Researcher: How does a binder cover a greasy patch while satisfying the charges around it? This site on an EthD domain-containing protein from Actinomycetes mixes aromatic, leucine and methionine side chains with several acidic ones.

The target sequence is: MIKMVGIFKKREGLTDEEFRDYYENVHCPLFNEYLSKPGVERWTRRYLTPIAPPVTGEVRDFGFDVIVEIWCNEEFYQGFFVEPMPDEFRAMVIEDEEKLFDRSHMYMCLVDEYDTDLSSL

The starting 80-residue minibinder is: SRERAERLMARVHAAFRRYFRLKRESLGDPSRAPELAPRIARARRRLRRAVLRAIAAQEAEGLEGSRDYKFAEFLLGIVQ

Folding the sequences together gives this model.
Amino acid sequence: MIKMVGIFKKREGLTDEEFRDYYENVHCPLFNEYLSKPGVERWTRRYLTPIAPPVTGEVRDFGFDVIVEIWCNEEFYQGFFVEPMPDEFRAMVIEDEEKLFDRSHMYMCLVDEYDTDLSSL
Amino acid sequence: SRERAERLMARVHAAFRRYFRLKRESLGDPSRAPELAPRIARARRRLRRAVLRAIAAQEAEGLEGSRDYKFAEFLLGIVQ
Repeated sequence: MIKMVGIFKKREGLTDEEFRDYYENVHCPLFNEYLSKPGVERWTRRYLTPIAPPVTGEVRDFGFDVIVEIWCNEEFYQGFFVEPMPDEFRAMVIEDEEKLFDRSHMYMCLVDEYDTDLSSL
Repeated sequence: SRERAERLMARVHAAFRRYFRLKRESLGDPSRAPELAPRIARARRRLRRAVLRAIAAQEAEGLEGSRDYKFAEFLLGIVQ
């Protein structure tokens, strides 16, 4: 299982509602058929609302609006994320990203995940 | 020929662009989705046909594994 996190910022000029609406109702459905292949187990958006840290903190804008969580197998990871996208497909992806994101603040990370066994506590 | 394989891939790209943009237009304006549905269906069939022709031409030239072949194969998985 390959686990990844995307960390993205909405483009200037969008409200939080406009960003979520376009992402969920246009961008995601537009690309869903390209993700419906075997080997994708999770592709989620986690929209972020800054809050104060407990007790002594202040609300701070940390400059990102959504975390995207992706779980897939090795074959999908190699084919979709490692191998270069075909130029025409990449152009169409970028065209839609420009409607939604600040493309200078798009980050993708591999995840190494560890759990605390809460049942043993 | 190589030239024919290249021409058929150009048709794949154009058909893909049209299919993609029609779908985006429909998703962006749900009130037009019924009107756009037959146009999207036609664009999808045209893309499938273009892809099948391009794959055959690539195979005839021994180009399995090329970038063009991989893209056409990727799209075939979408529009079959």

Modeller: It mainly uses helices 1 and 3. All the structures and binding effects here are computed, not measured.

Researcher: The first step is Y19Q/F74Y/I78A. Binder Tyr19 hydrogen-bonds to target Glu33, Phe74 lies against target Tyr34 and Lys37, and Ile78 meets Glu33 and Tyr34. What happens?

Modeller: Predicted binding is about unchanged, so the start remains the working design. Gln19 hydrogen-bonds to target Tyr34, Tyr74 bonds to its backbone, and Ala78 keeps both neighbours. Gains and losses may cancel.

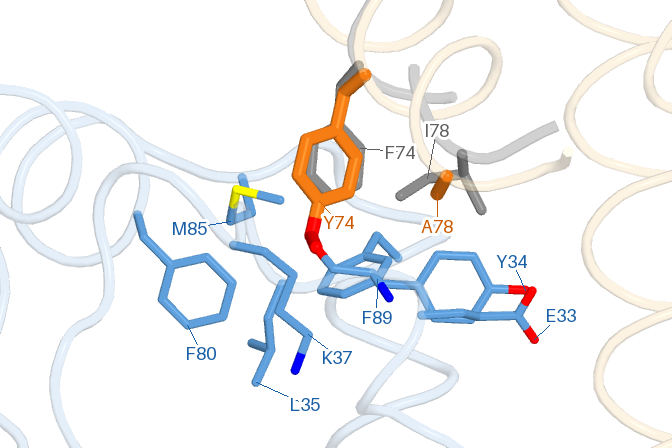
F74Y and I78A near target Glu33, Tyr34 and Lys37, with old side chains gray, new ones orange and target residues blue. In every panel, a dashed line is a polar contact in that particular model; some don't hold up in repeat predictions, and the text doesn't count them.

Researcher: What about I78V alone, in helix 3 beside target Glu33 and Tyr34?

Modeller: It is predicted to boost binding and is carried forward. Valine touches the same pair, so perhaps its smaller size fits more comfortably.

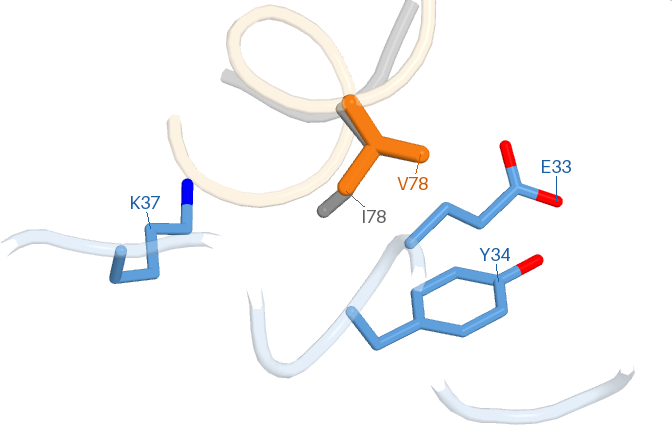
I78V beside target Glu33, Tyr34 and Lys37.

Researcher: And K23L/L27I/R67M? Lys23 pairs with target Glu33, Leu27 covers target Val26, Pro29 and Leu30, and Arg67 touches target Pro84 and hydrogen-bonds to Met85's backbone.

Modeller: That variant is far less likely to bind, by the model. It has no reliable placement on the target, so contacts cannot identify the responsible mutation.

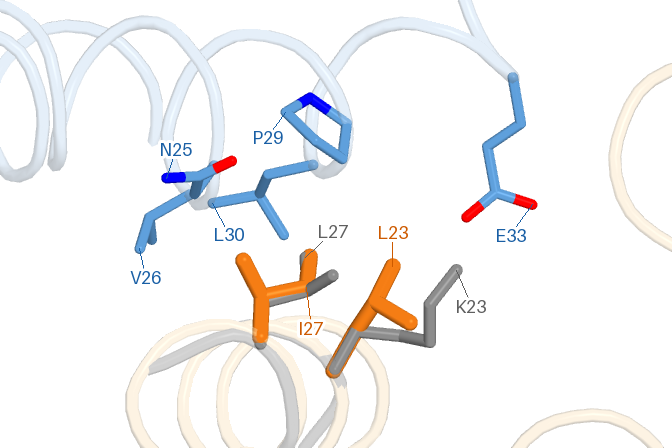
L27I and K23L overlaid on the earlier pose, near target Val26, Pro29, Leu30 and Glu33.

Researcher: F16H/R17V/G28Y changes helix 1. Phe16 contacts target Tyr34, Glu88, Phe89 and Met92, Arg17 pairs with Glu88 and touches Met92, and Gly28 grazes target Val26.

Modeller: This comes out ahead in the prediction and becomes the working design. His16 hydrogen-bonds to target Tyr34 while still packing against it, Phe89 and Met92. Val17 touches Met92, and Tyr28 reaches target Tyr22. The added bond and wider coverage may help, but their effects are not separated.

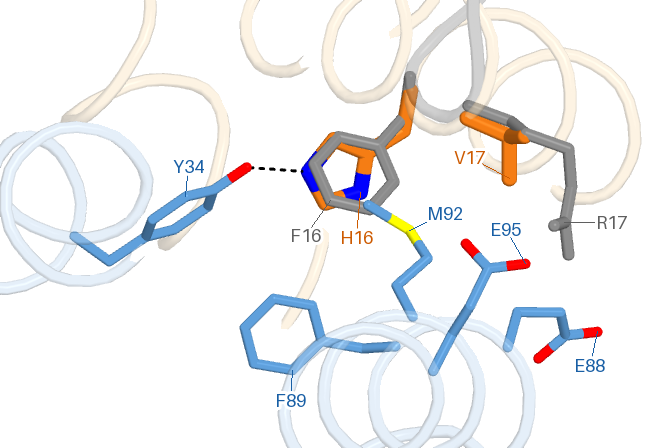
F16H and R17V among target Tyr34, Glu88, Phe89 and Met92.

Researcher: How does L27Q/F71R fare? Leu27 rests on target Val26, Pro29 and Leu30, and Phe71 on target Met85, Pro86 and Phe89.

Modeller: It is predicted to bind much worse. No dependable bound arrangement emerges, plausibly because two nonpolar patches receive polar side chains, which are costly to bury.

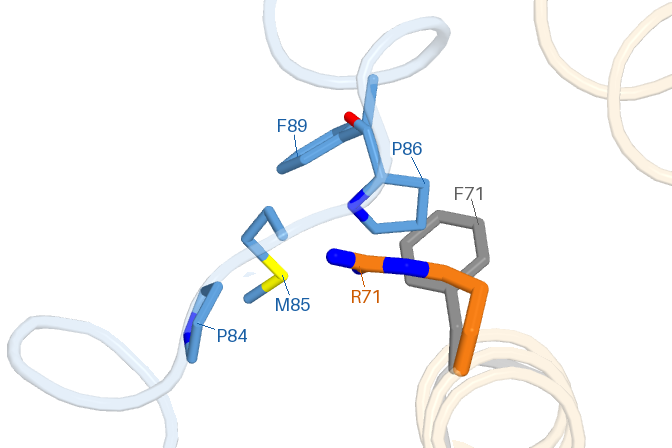
F71R overlaid on the earlier pose, near target Met85, Pro86 and Phe89.

Researcher: Next is K23L/K70R/F71W. Lys23 pairs with target Glu33, Lys70 brushes target Glu83, and Phe71 covers target Met85, Pro86 and Phe89.

Modeller: The combination is predicted to diminish binding. Arg70 gains a salt bridge to target Glu83, but Leu23 trades Glu33 for Leu30, and Trp71 loses Met85. Binder Arg21 and Arg24 also lose bridges to target Glu95 and Asp96, respectively. These losses probably outweigh the gain.

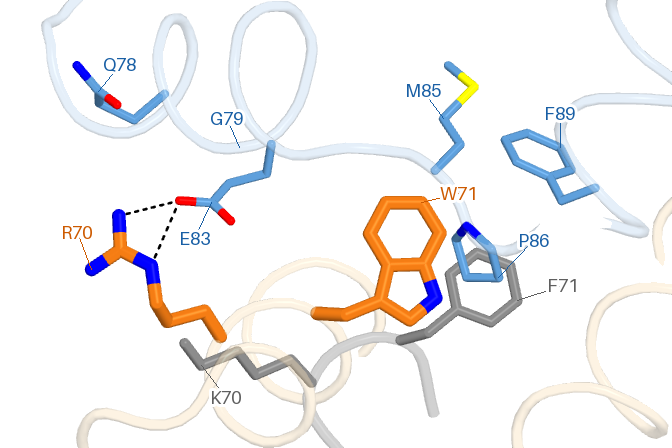
F71W and K70R near target Glu83, Met85, Pro86 and Phe89.

Researcher: What of Y19H? The tyrosine both leans on target Glu33 and hydrogen-bonds to it.

Modeller: It comes out behind in the prediction. His19 scarcely reaches Glu33, suggesting that the shorter side chain cannot maintain that bond.

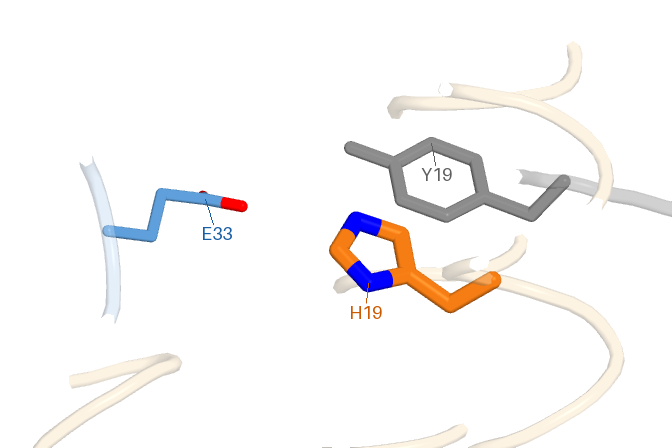
Y19H beside target Glu33.

Researcher: And V17L/R21L, in helix 1? Val17 touches target Met92, and Arg21 forms a salt bridge with target Glu95.

Modeller: The variant is predicted to bind better, so both mutations join the working design. Leu17 stays on Met92, Leu21 has no lasting target contact, and binder Tyr28 gains target Val26. The contacts explain little, though leucine favors helices more than valine does.

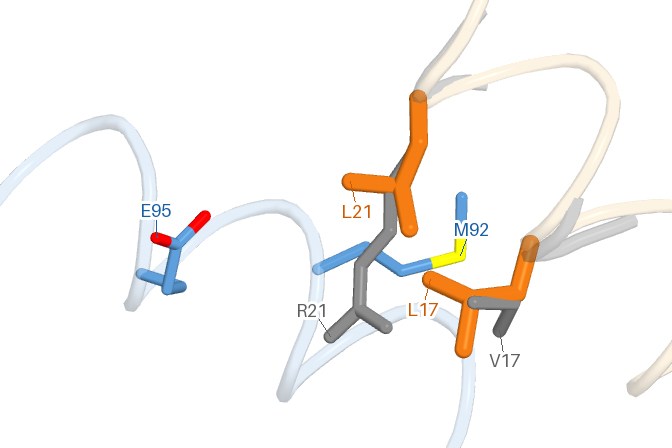
V17L and R21L near target Met92 and Glu95.

Researcher: V78R replaces the valine lying against target Glu33 and Tyr34. What follows?

Modeller: It is predicted to diminish binding sharply. Arg78 keeps Tyr34 and pairs with target Glu75, but binder His13 loses target Glu88, and His16 loses packing against Tyr34 and Met92. The long side chain may shift the whole binder.

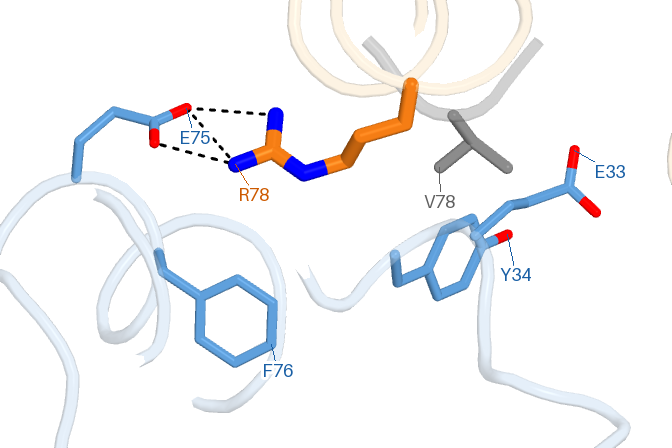
V78R near target Glu33, Tyr34 and Glu75, with the old binder overlaid on the new pose.

Researcher: What about L75A? Binder Leu75, in helix 3, only grazes target Tyr34.

Modeller: That falls far behind in the prediction. Ala75 makes no persistent target contact, while binder Lys23 and Tyr28 lose packing against target Glu33 and Val26, respectively. Leucine may support the binder's own helix arrangement.

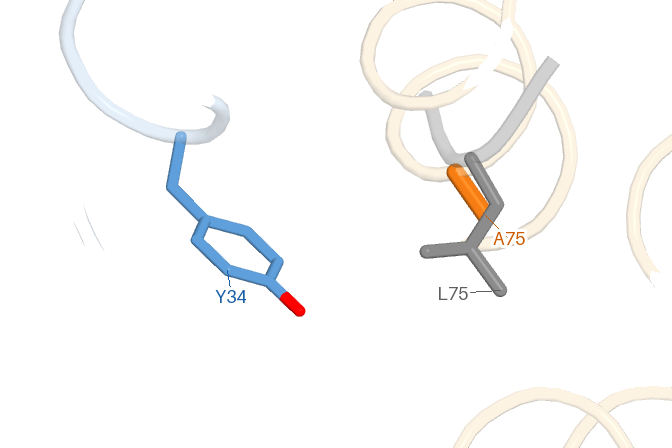
L75A near target Tyr34.

Researcher: Then comes Y28R/K70T/L75A. Tyr28 covers target Tyr22 and Val26, while Lys70 and Leu75 skim target Glu83 and Tyr34.

Modeller: It is predicted to bind far worse. Arg28 hydrogen-bonds to target Tyr22 and pairs with Asp96, but approaches the target's positive Lys99. Thr70 and Ala75 lack stable target contacts. Given the previous step, L75A could suffice to explain the drop.

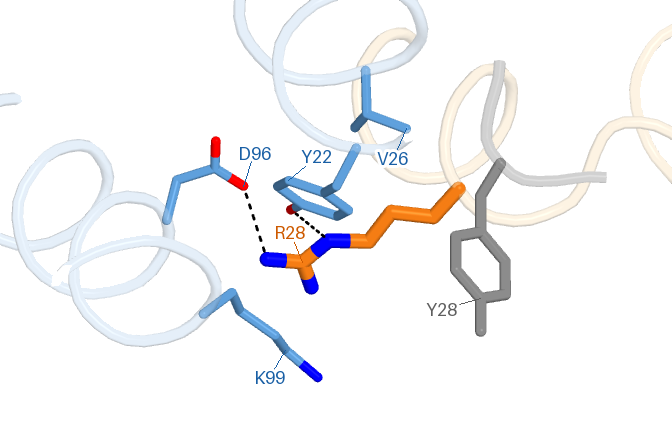
Y28R among target Tyr22, Val26, Asp96 and Lys99.

Researcher: And L17R/Y28A, where Leu17 touches target Met92 and Tyr28 touches target Tyr22 and Val26?

Modeller: The prediction is about level, and the working design stays. Arg17 and Ala28 only brush Met92 and Val26, while binder Arg24 gains packing against target Lys99. Neither replaced side chain appears essential.

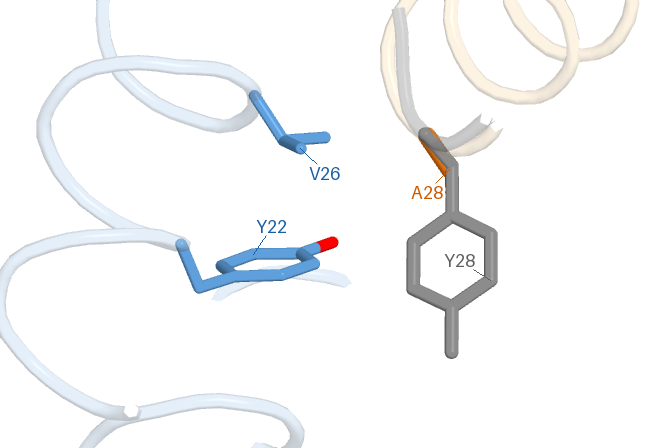
Y28A beside target Tyr22 and Val26.

Researcher: Consider H16F/Y19R/Q58L. His16 hydrogen-bonds to target Tyr34, and Tyr19 to target Glu33. Gln58, in helix 2, has no regular target partner.

Modeller: By the model, this is much less likely to bind. Phe16 keeps the packing without the hydrogen bond, and Leu58 remains unengaged. Arg19 pairs with Glu33 while binder Arg44 loses its bridge there, so the arginines may compete. No mutation is isolated.

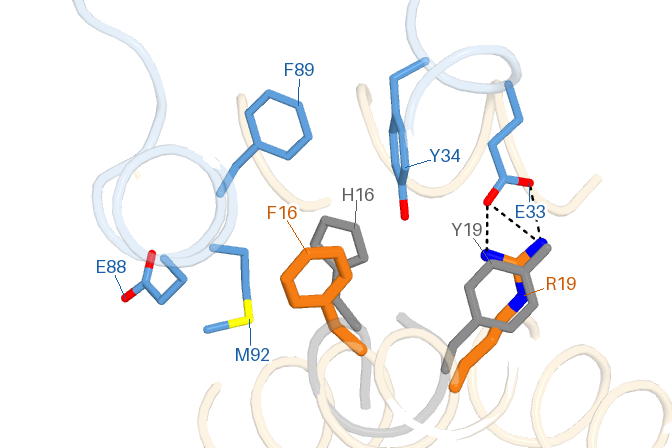
H16F and Y19R near target Glu33, Tyr34, Phe89 and Met92.

Researcher: How about F20M/R44H? Phe20 nestles against target Leu30, Phe31 and Met92, and Arg44 reaches from helix 2 to pair with target Glu33.

Modeller: Together they are predicted to diminish binding greatly. Met20 contacts target Leu30, Tyr34 and Phe89 instead, and His44 hardly meets Glu33. Losing the aromatic fit, the salt bridge or both could be responsible.

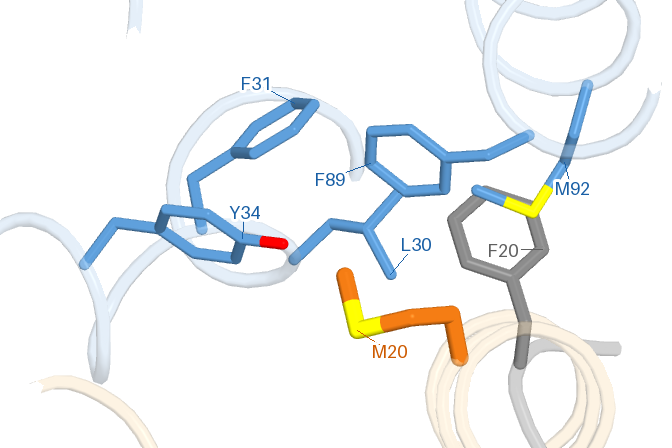
F20M among target Leu30, Phe31, Tyr34, Phe89 and Met92.

Researcher: And H13M/F74Y? His13 lies against target Pro86 and Glu88, and Phe74 now contacts target Tyr34, Lys37, Phe80 and Met85.

Modeller: This comes out far behind in the prediction. Met13 keeps only Glu88, and Tyr74 only Tyr34, bonding to its backbone. Reduced packing is a plausible cause, but F74Y was also in the neutral first step, so tyrosine cannot simply be blamed.

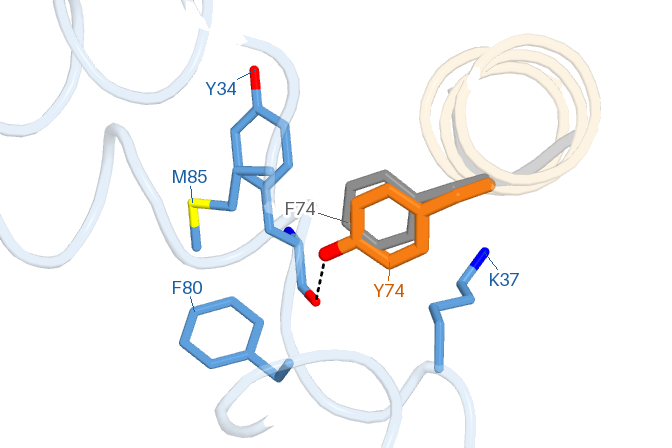
F74Y near target Tyr34, Lys37, Phe80 and Met85.

Researcher: What does K23A do? The lysine rests against target Glu33 and forms a salt bridge with it.

Modeller: The variant is predicted to bind much worse. Ala23 merely grazes target Leu30, and binder His13 and His16 lose packing too. The charge pair probably helps position helix 1.

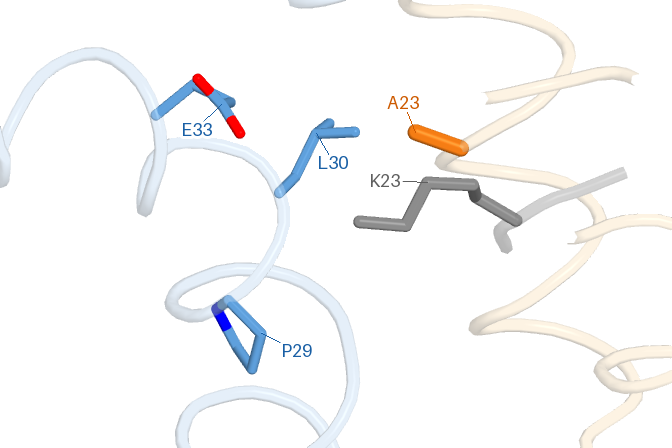
K23A near target Pro29, Leu30 and Glu33.

Researcher: And K23T/K70H/F74L? Lys23 pairs with target Glu33, Lys70 brushes target Glu83, and Phe74 spans target Tyr34, Lys37, Phe80 and Met85.

Modeller: It is far less likely to bind, by the model. Thr23 has no consistent partner, His70 still brushes Glu83, and Leu74 retains only Phe80 and Met85. Losing Lys23 may be enough, though the lost ring could contribute.

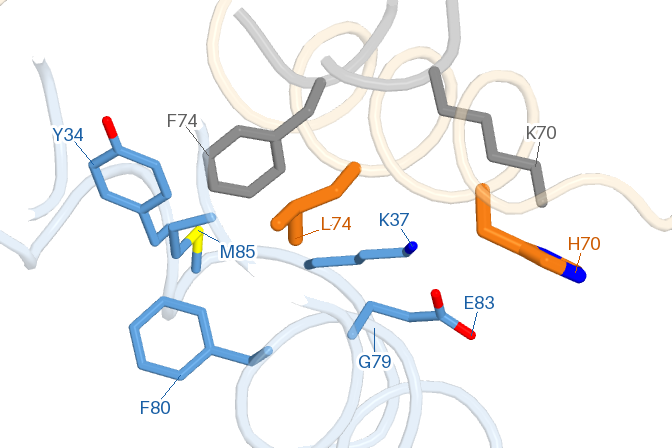
F74L and K70H near target Tyr34, Lys37, Phe80, Glu83 and Met85.

Researcher: Which design ranks highest overall?

Modeller: The one carrying F16H/R17L/R21L/G28Y/I78V, which is predicted to bind far better than the start, with a confidently modelled interface.

Its sequence is: SRERAERLMARVHAAHLRYFLLKRESLYDPSRAPELAPRIARARRRLRRAVLRAIAAQEAEGLEGSRDYKFAEFLLGVVQ

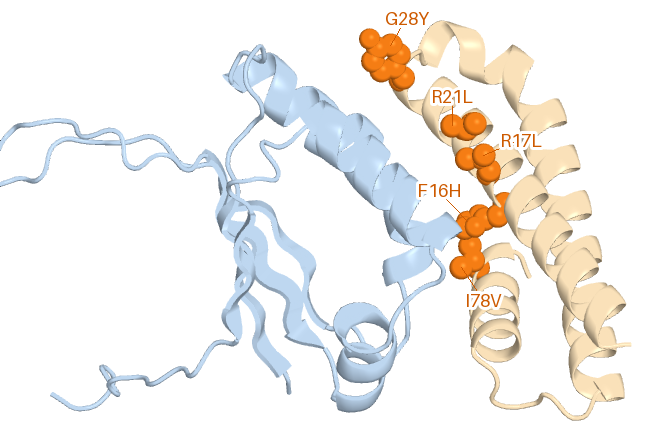
The final complex, with the target pale blue, the binder pale orange and side chains that differ from the start as orange spheres.

Researcher: So what does this target want from a binder?

Modeller: The predictions favor nonpolar packing supported by well-placed polar partners. Binder Phe20 and Leu27 cover the patch around target Leu30, while Phe71 and Phe74 cover the region around target Met85, Phe89 and Tyr34. Binder His13 meets target Pro86 and Glu88, and His16 offers Tyr34 both a ring and a hydrogen bond. These positions change only in combinations, so their individual importance is less certain.

Single mutations give clearer predicted preferences: Lys23 and Tyr19 facing target Glu33, a compact valine at binder position 78, and leucine at 75. Binder Arg44 also pairs with Glu33, and Arg24 with target Glu95 and Asp96. Binder positions 17 and 28 seem more tolerant.

The predictions disfavor removing Lys23, trimming Leu75 to alanine, putting arginine at 78, or making 27 and 71 polar together. In these comparisons, a new salt bridge does not make up for disrupting the existing fit.